The target is a phage protein from Idiomarina. Its binding site combines a short helical stretch with neighboring strands, where hydrophobic side chains lie among polar and charged ones.

Target sequence: MDLLSAIEDRLGQIQVSGKALFKRIDQAVDASTILDATQVRADGAFVVPIEDGAQSNERTTGRYSQLIRERFGVLIACRSVNDALGSTVNRRLAEMKRAVRSAIAGYEPGEPYESIVFEQGQLFEFRKGGVLWIDEFSVEYIYEGQS

The starting binder, a helical minibinder of 94 residues: PPLRKLTAWERPVLYIKVLVLLNDYAEEQGVSIASLVNANAGSAEELKRLVERIARESPENRDRAESIAEQMEADPEALERIFRRLKEQLARNQ

This is the structural model for those sequences.
């Protein structure tokens, strides 16, 4: 829970030319939030949990230990109205992608998490009112059990 | 050793595409997404058939529905995970 909130807070701190870049920031952990985000009613960034993965415990002595990789996405909603040539939305989306990646890649959300890694991005969908883009990130930490 | 890179990335994106498609079709039909799913998708296979029906019967949604149906056919595990997540999400909102 603290990871997604930390990312959400970090996204809220992004400014371009002294103004907050996104008017809406939220965690897209349920269907209603996801659906609302896809209407592209404002420039927005939505943190989407994706998947956790684990490596087997390789230690032959000591406490139980696993490397955990958590994956999440940042769904970027870039509003565009009456942009027949698409040039304005393409420029603004590129700015948004750069800003999100600059803020999140390499960010340390705090114990137990290591630095966040940018994995990939892709166009999600064109919608009436704008475009949706999704960037994927991952972060690792070591889970240690008690023995 | 480091975690291997997984193709699981595409599954959450496919889930969102399914959710958006079902919402757009439900709006076209004048029903809630929950009503649409509860009436037509009691299993993962029935969800795939609903998407295929949307492709046949809704010109506005045809191309997206066909693309989604192809992805569902290509990855039955993804289809099962999407179905479970959809039912969980809709149950939370009822």
């Amino acid at each position: 829970m603290d990871l997604l909130s930390a990312i959400e807070d970090r996204l809220g701190q992004i400014q371009v030319s002294g103004k907050a870049l996104f008017k809406r920031i939220d965690q897209a952990v349920d269907a209603s939030t996801i659906l609302d985000a896809t209407q592209v009613r404002a420039d927005g960034a939505f943190v989407v949990p994706i998947e956790d993965g684990a490596q087997s415990n390789e230690r032959t002595t000591g406490r139980y230990s696993q490397l955990i990789r958590e994956r999440f996405g940042v769904l970027i909603a870039c509003r565009s109205v009456n942009d027949a040539l698409g040039s304005t939305v393409n420029r603004r989306l590129a700015e948004m992608k750069r800003a999100v990646r600059s803020a999140i890649a390499g960010y340390e959300p705090g114990e137990p998490y290591e630095s966040i890694v940018f994995e990939q991005g892709q166009l999600f969908e064109f919608r009436k009112g704008g475009v949706l883009w999704i960037d994927e990130f991952s972060v690792e930490y070591i889970y240690e059990g008690q023995s | 050793p480091p975690l291997r890179k997984l193709t699981a990335w595409e599954r959450p994106v496919l889930y969102i595409k399914v959710l958006v498609l079902l919402n757009d079709y439900a709006e076209e039909q004048g029903v809630s997404i929950a009503s649409l799913v509860n009436a037509n998708a009691g299993s993962a296979e029935e969800l795939k058939r609903l998407v295929e029906r949307i492709a046949r019967e809704s010109p506005e949604n045809r191309d997206r529905a066909e693309s989604i149906a192809e992805q569902m056919e290509a990855d039955p595990e993804a289809l099962e995970r999407i179905f479970r997540r959809l039912k969980e999400q809709l149950a939370r909102n009822q």

All structures and binding effects described here are computed, and none has been measured. Each candidate is made by mutating the parent sequence, meaning the best binder so far, and is compared with it.

Binder K17, in helix 1, rests against target F124. Where does K17F stand relative to the parent sequence in predicted binding? Far behind. No reliable binding pose emerges, so contacts cannot explain the loss, though a rigid, bulky ring may fit poorly beside F124.

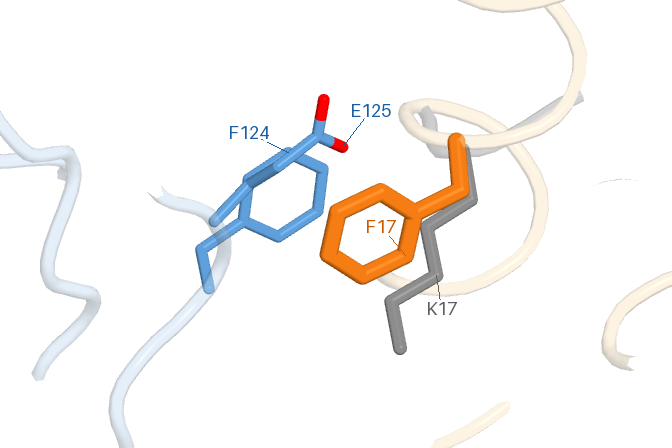
K17F is overlaid on the parent's pose, with the old side chain gray, the new one orange, and target F124 and E125 blue. Each close-up shows one of several predicted models, with close polar atoms joined by dashes; the description keeps to bonds found in a majority of the models.

Binder V20, also in helix 1, touches target T38. In which direction does V20F shift predicted affinity? Neither; it stays about the same, and the parent sequence stands. The ring reaches target I34, T38, F124 and L132, but the pose shifts, adding contacts elsewhere while separating binder W9 from target Q120. The gains and costs may cancel.

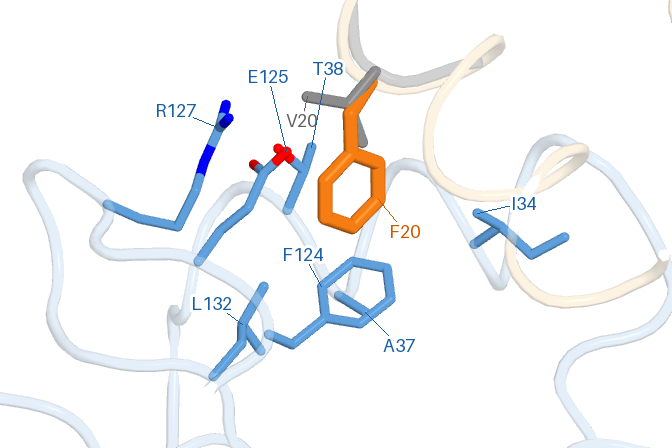
V20F is shown with target I34, T38, F124 and L132.

Binder L6, in a loop, has no lasting target contact, while Y15 in helix 1 grazes target A31 and I34. If we make L6Y+Y15K, do we lose affinity? Yes, predicted affinity falls sharply, and the binder's placement becomes uncertain. A charge beside those nonpolar target residues could be costly, but neither mutation is tested alone.

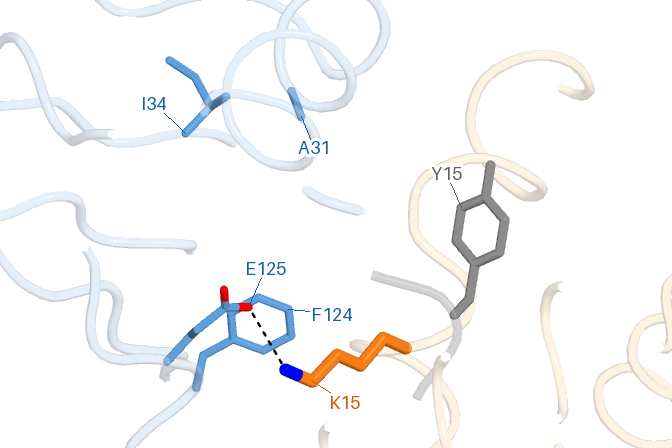
Y15K is shown with target A31, I34, F124 and E125.

P1 begins the binder's opening loop and makes no steady contact with the target. Weaker or stronger: the binder with P1H? Much weaker in the prediction, with no dependable pose. The contacts offer no explanation.

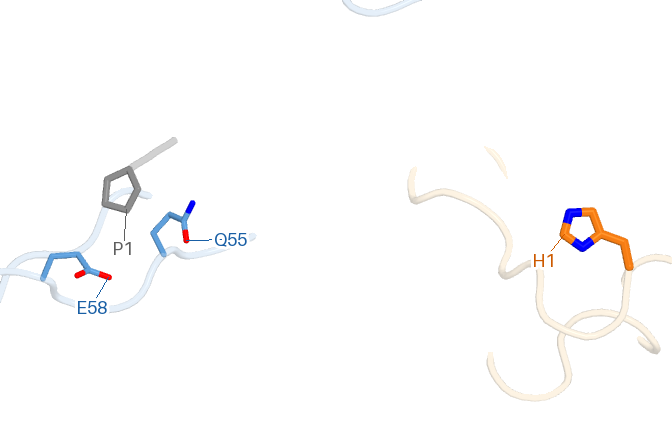
P1H is overlaid on the parent's pose, with target Q55 and E58.

Binder V20 meets target T38, and N93 in helix 5 brushes target A31 and S32. Where does V20P+N93D stand against the parent sequence? Far behind in computed binding, without a settled pose. Proline lacks a backbone hydrogen bond donor and may distort helix 1, although N93D could also contribute.

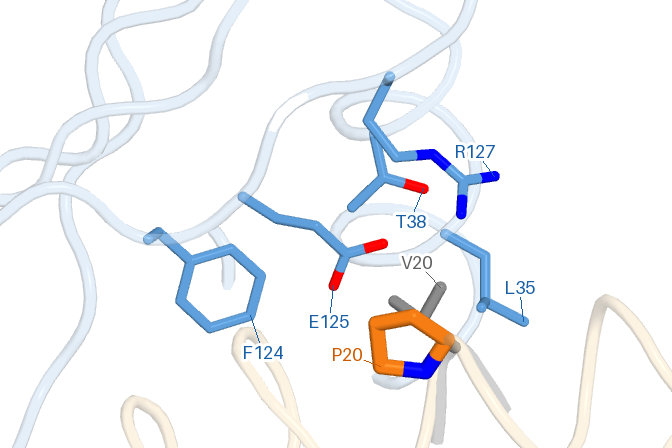
V20P is overlaid on the parent's pose near target L35, T38 and F124.

Binder D24, in helix 1, forms a salt bridge with target R127. Which way does D24Y move affinity? Steeply downward, by prediction, and no convincing complex forms. Tyrosine cannot supply the negative charge that pairs with arginine, which probably matters here.

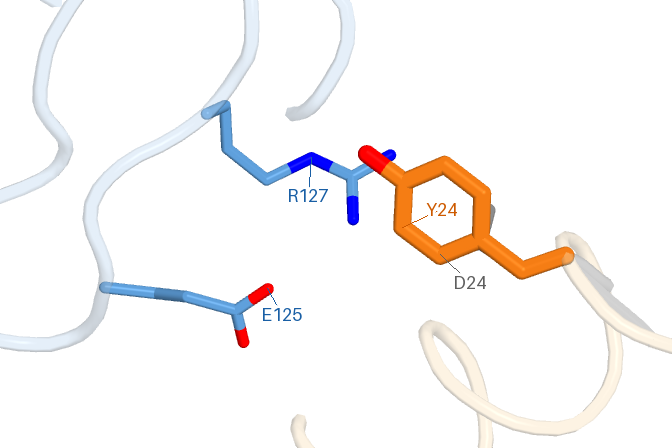
D24Y is overlaid on the parent's pose beside target E125 and R127.

Binder V20 touches target T38, while R64 in helix 4 forms a salt bridge with target E125, close to the like-charged R127. Does making V20A+R64H cost affinity? Yes, the expected loss is large, and the pose is unresolved. Reduced packing, a lost salt bridge or both could be responsible.

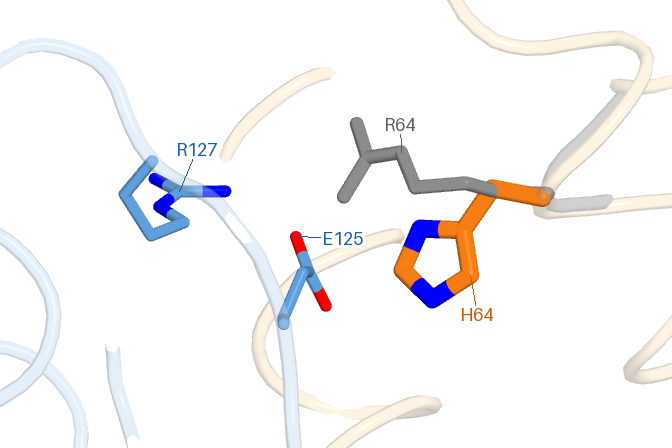
R64H is overlaid on the parent's pose beside target E125 and R127.

Binder L19, in helix 1, nestles against target A31, I34 and L35, and binder R64 pairs with target E125. Is the binder weaker or stronger with L19A+R64Q? It is predicted to be much weaker and cannot be placed reliably. Alanine may leave the hydrophobic patch uncovered and glutamine removes a charge, but their effects cannot be separated.

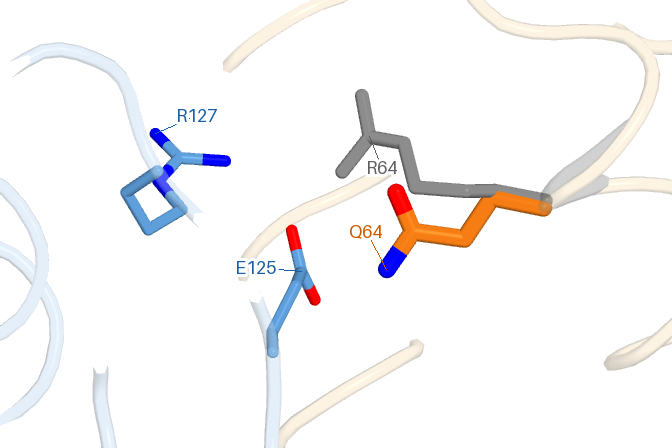
R64Q is overlaid on the parent's pose beside target E125 and R127.

In binder helix 1, P12 lies on target I50, and I16 on target I34 and F124. Where does P12G+I16Y place relative to the parent sequence? Far behind in modelled binding, with no trustworthy pose. Glycine may sacrifice packing, or tyrosine may crowd its hydrophobic neighbors.

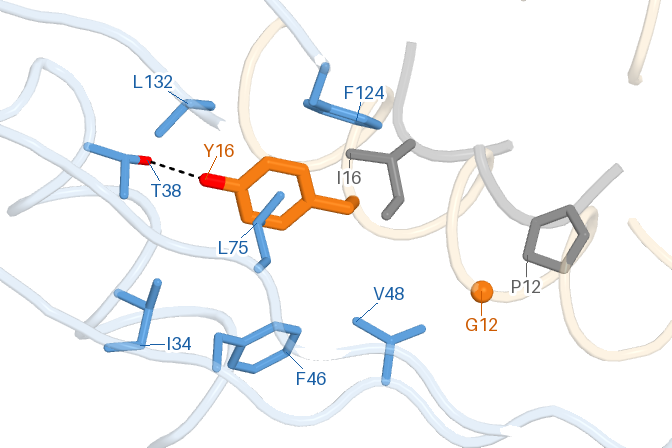
P12G+I16Y is shown with target I34, V48, F124 and L132.

Binder Q89, in helix 5, hydrogen bonds to the backbone of target V29 and A31 and leans on D30 and A31. In which direction does Q89D shift affinity? Sharply downward in the prediction, leaving the pose uncertain. In this parent sequence, the binder may depend on hydrogen bonds that aspartate's shorter side chain cannot donate.

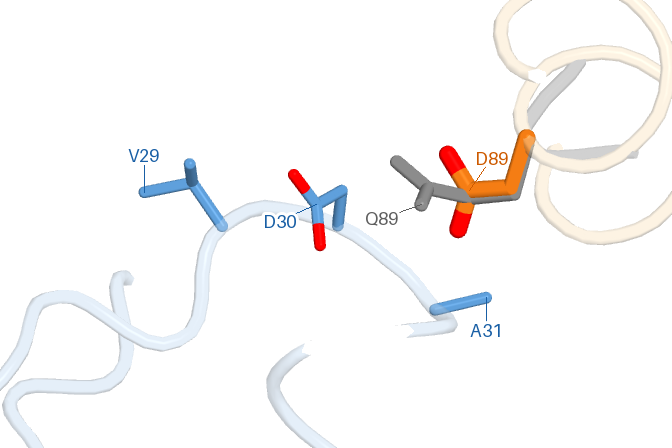
Q89D is overlaid on the parent's pose near target V29, D30 and A31.

Binder P12 contacts target I50. If we make P12F, do we lose affinity? No, we gain a great deal of predicted affinity, and this candidate becomes the parent sequence. F12 spans target V48, I50 and I134, and binder V13 now also meets target Q122. The ring probably covers a hydrophobic patch on the strands that proline only partly reaches, and replacing proline may also steady the helix.

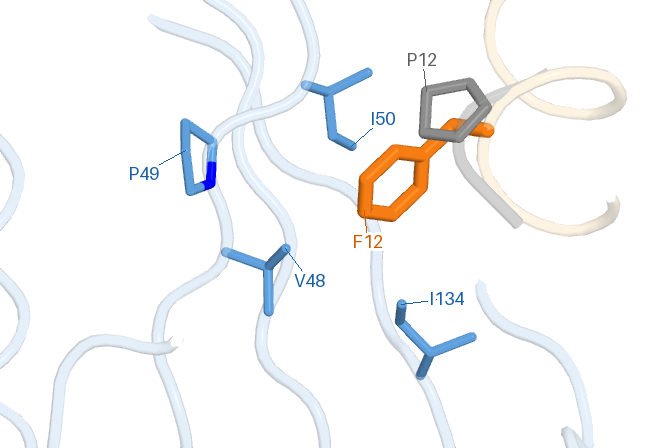
P12F is shown with target V48, P49, I50 and I134.

Binder L90, in helix 5, only skims target A31. Weaker or stronger: the binder with L90Y? Neither, as computed, so the mutation is not kept. Y90 and binder Q89 both settle against A31, but such a small target side chain may offer a ring little extra surface.

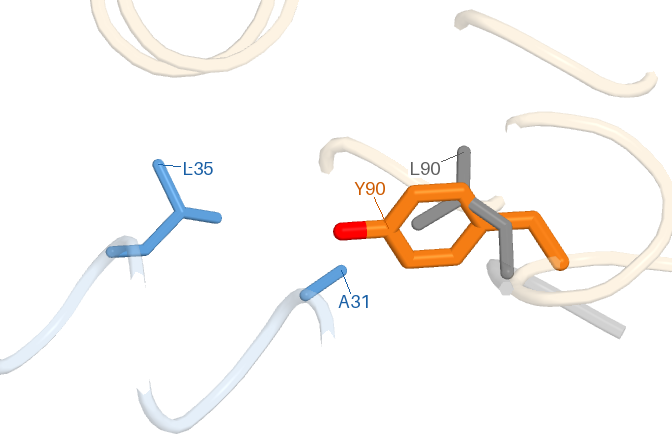
L90Y is shown with target A31 and L35.

In binder helix 1, A8 lightly touches target E51, and N23 rests on target L35. Where does A8K+N23M stand against the parent sequence? Far behind in predicted binding, with no clear pose. Lysine near glutamate and methionine near leucine both look reasonable, so the contacts leave this result unexplained.

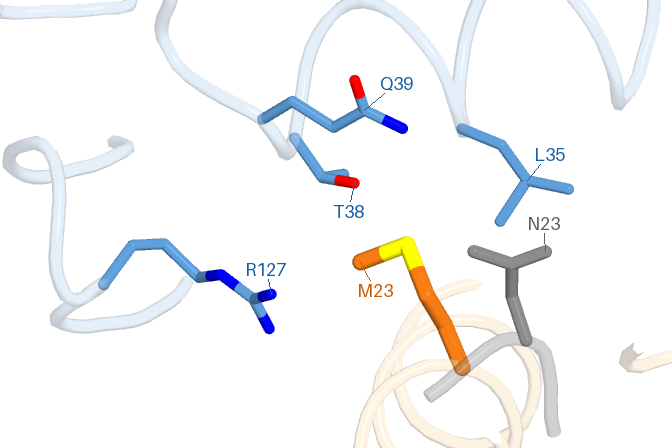
N23M is shown with target L35, T38, Q39 and R127.

Binder W9, in helix 1, lies across target I50, Q120, Q122, I134, D135 and E136 and hydrogen bonds to Q120, while binder K17 touches target F124. Which way does W9F+K17G shift affinity? Upward, by prediction, and both mutations join the parent sequence. F9 retains Q120, Q122, I134 and E136, and G17 scarcely reaches F124. Binder Q89 gains contact with target A31, while binder L19 loses target L35. Smaller side chains may let the helix seat more comfortably, but neither mutation can be credited alone.

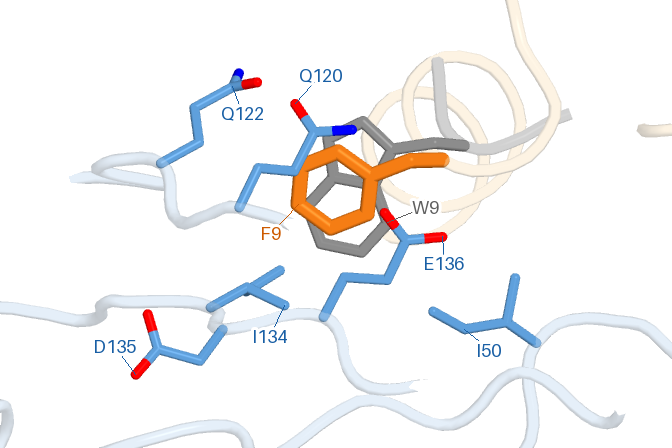
W9F is shown with target I50, Q120, Q122, I134 and E136.

Binder V13 sits against target Q122 and F124, and binder V20 against target T38 and F124. Does V13K+V20L cost us affinity? Yes, predicted affinity falls, and the parent sequence stays. K13 still touches F124 and hydrogen bonds to Q122 and the backbone of target L123, while L20 keeps valine's partners. The new bonds may not repay the cost of partly burying lysine, though L20 could share the blame.

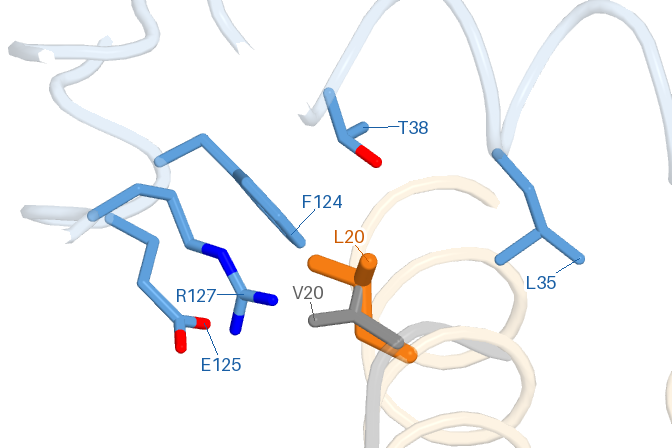
V20L is shown with target L35, T38 and F124.

Binder I16 contacts target I34 and F124, while binder Q89 hydrogen bonds to the backbone of target V29 and touches D30 and A31. Weaker or stronger: the binder with I16L+Q89D? Stronger in the prediction, and both mutations are carried forward. L16 keeps F124, and D89 stays against D30 and A31, with a hydrogen bond between its backbone and that of A31. Binder L19 regains target L35, binder L90 meets A31, and binder N93 bonds to the A31 backbone.

A subtle reseating may explain the gain. Q89D alone fares badly in the starting binder, so its effect seems to depend on context, whether I16L, the mutations already kept, or both.

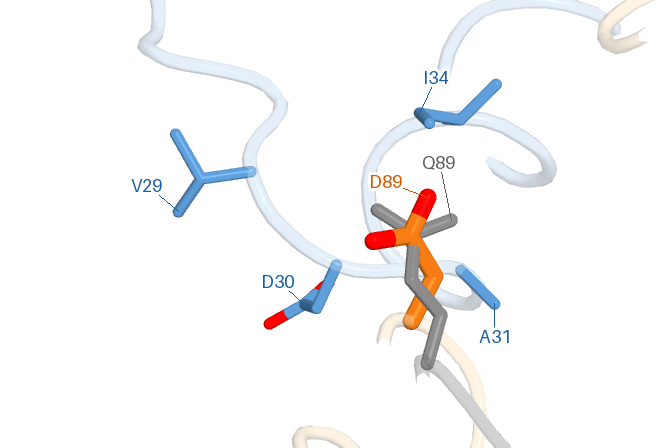
Q89D is shown with target V29, D30, A31 and I34.

Binder R92, in helix 5, hydrogen bonds to the backbone of target V29. Where does R92H stand relative to the parent sequence? About level in predicted binding, so it is not adopted. H92 loses that bond and only grazes target D30, suggesting that the bond contributes little.

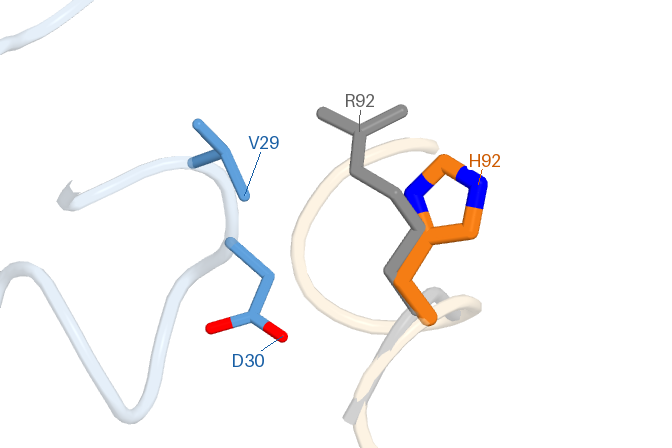
R92H is shown with target V29 and D30.

The best design overall carries W9F+P12F+I16L+K17G+Q89D. It is predicted to bind far better than the starting binder, and its interface is modelled with confidence.

Its sequence: PPLRKLTAFERFVLYLGVLVLLNDYAEEQGVSIASLVNANAGSAEELKRLVERIARESPENRDRAESIAEQMEADPEALERIFRRLKEDLARNQ

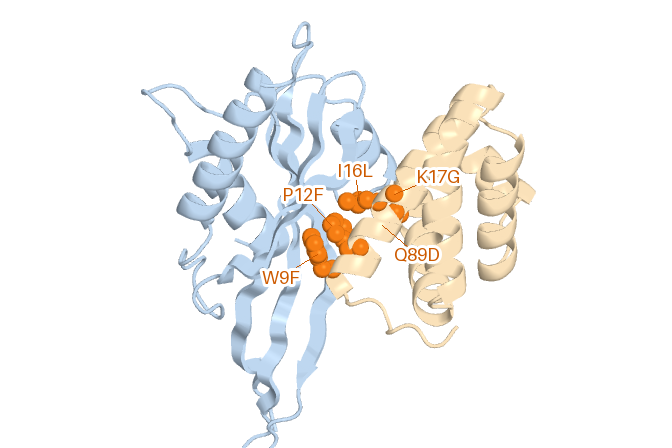
The final complex shows the target in pale blue and the binder in pale orange, with side chains that differ from the start as orange spheres.

For this target, the predictions favor a hydrophobic face on binder helix 1. The clearest preference is for phenylalanine at position 12, covering target V48, I50 and I134. Around it, the best design places F9 against target Q120, Q122, I134 and E136, and uses aliphatic side chains at 13, 16, 19 and 20 to meet target Q122, F124 and the helix from A31 to T38. Extra bulk is no general remedy: rings at binder 20 and 90 bring no predicted gain, and phenylalanine at 17 is strongly disfavored, whereas glycine there is accepted alongside W9F.

At the edge, the predictions favor an acidic binder residue at 24 facing target R127 and, less certainly, a basic one at 64 facing target E125. Binder positions 89, 90 and 93 hold helix 5 against target D30 to S32 through packing and hydrogen bonds, with aspartate at 89 favored only in company with the other retained mutations. Paired mutations suggest avoiding lysine at binder 13 or 15, alanine at 19 or 20, and proline at 20, although none of those effects is isolated.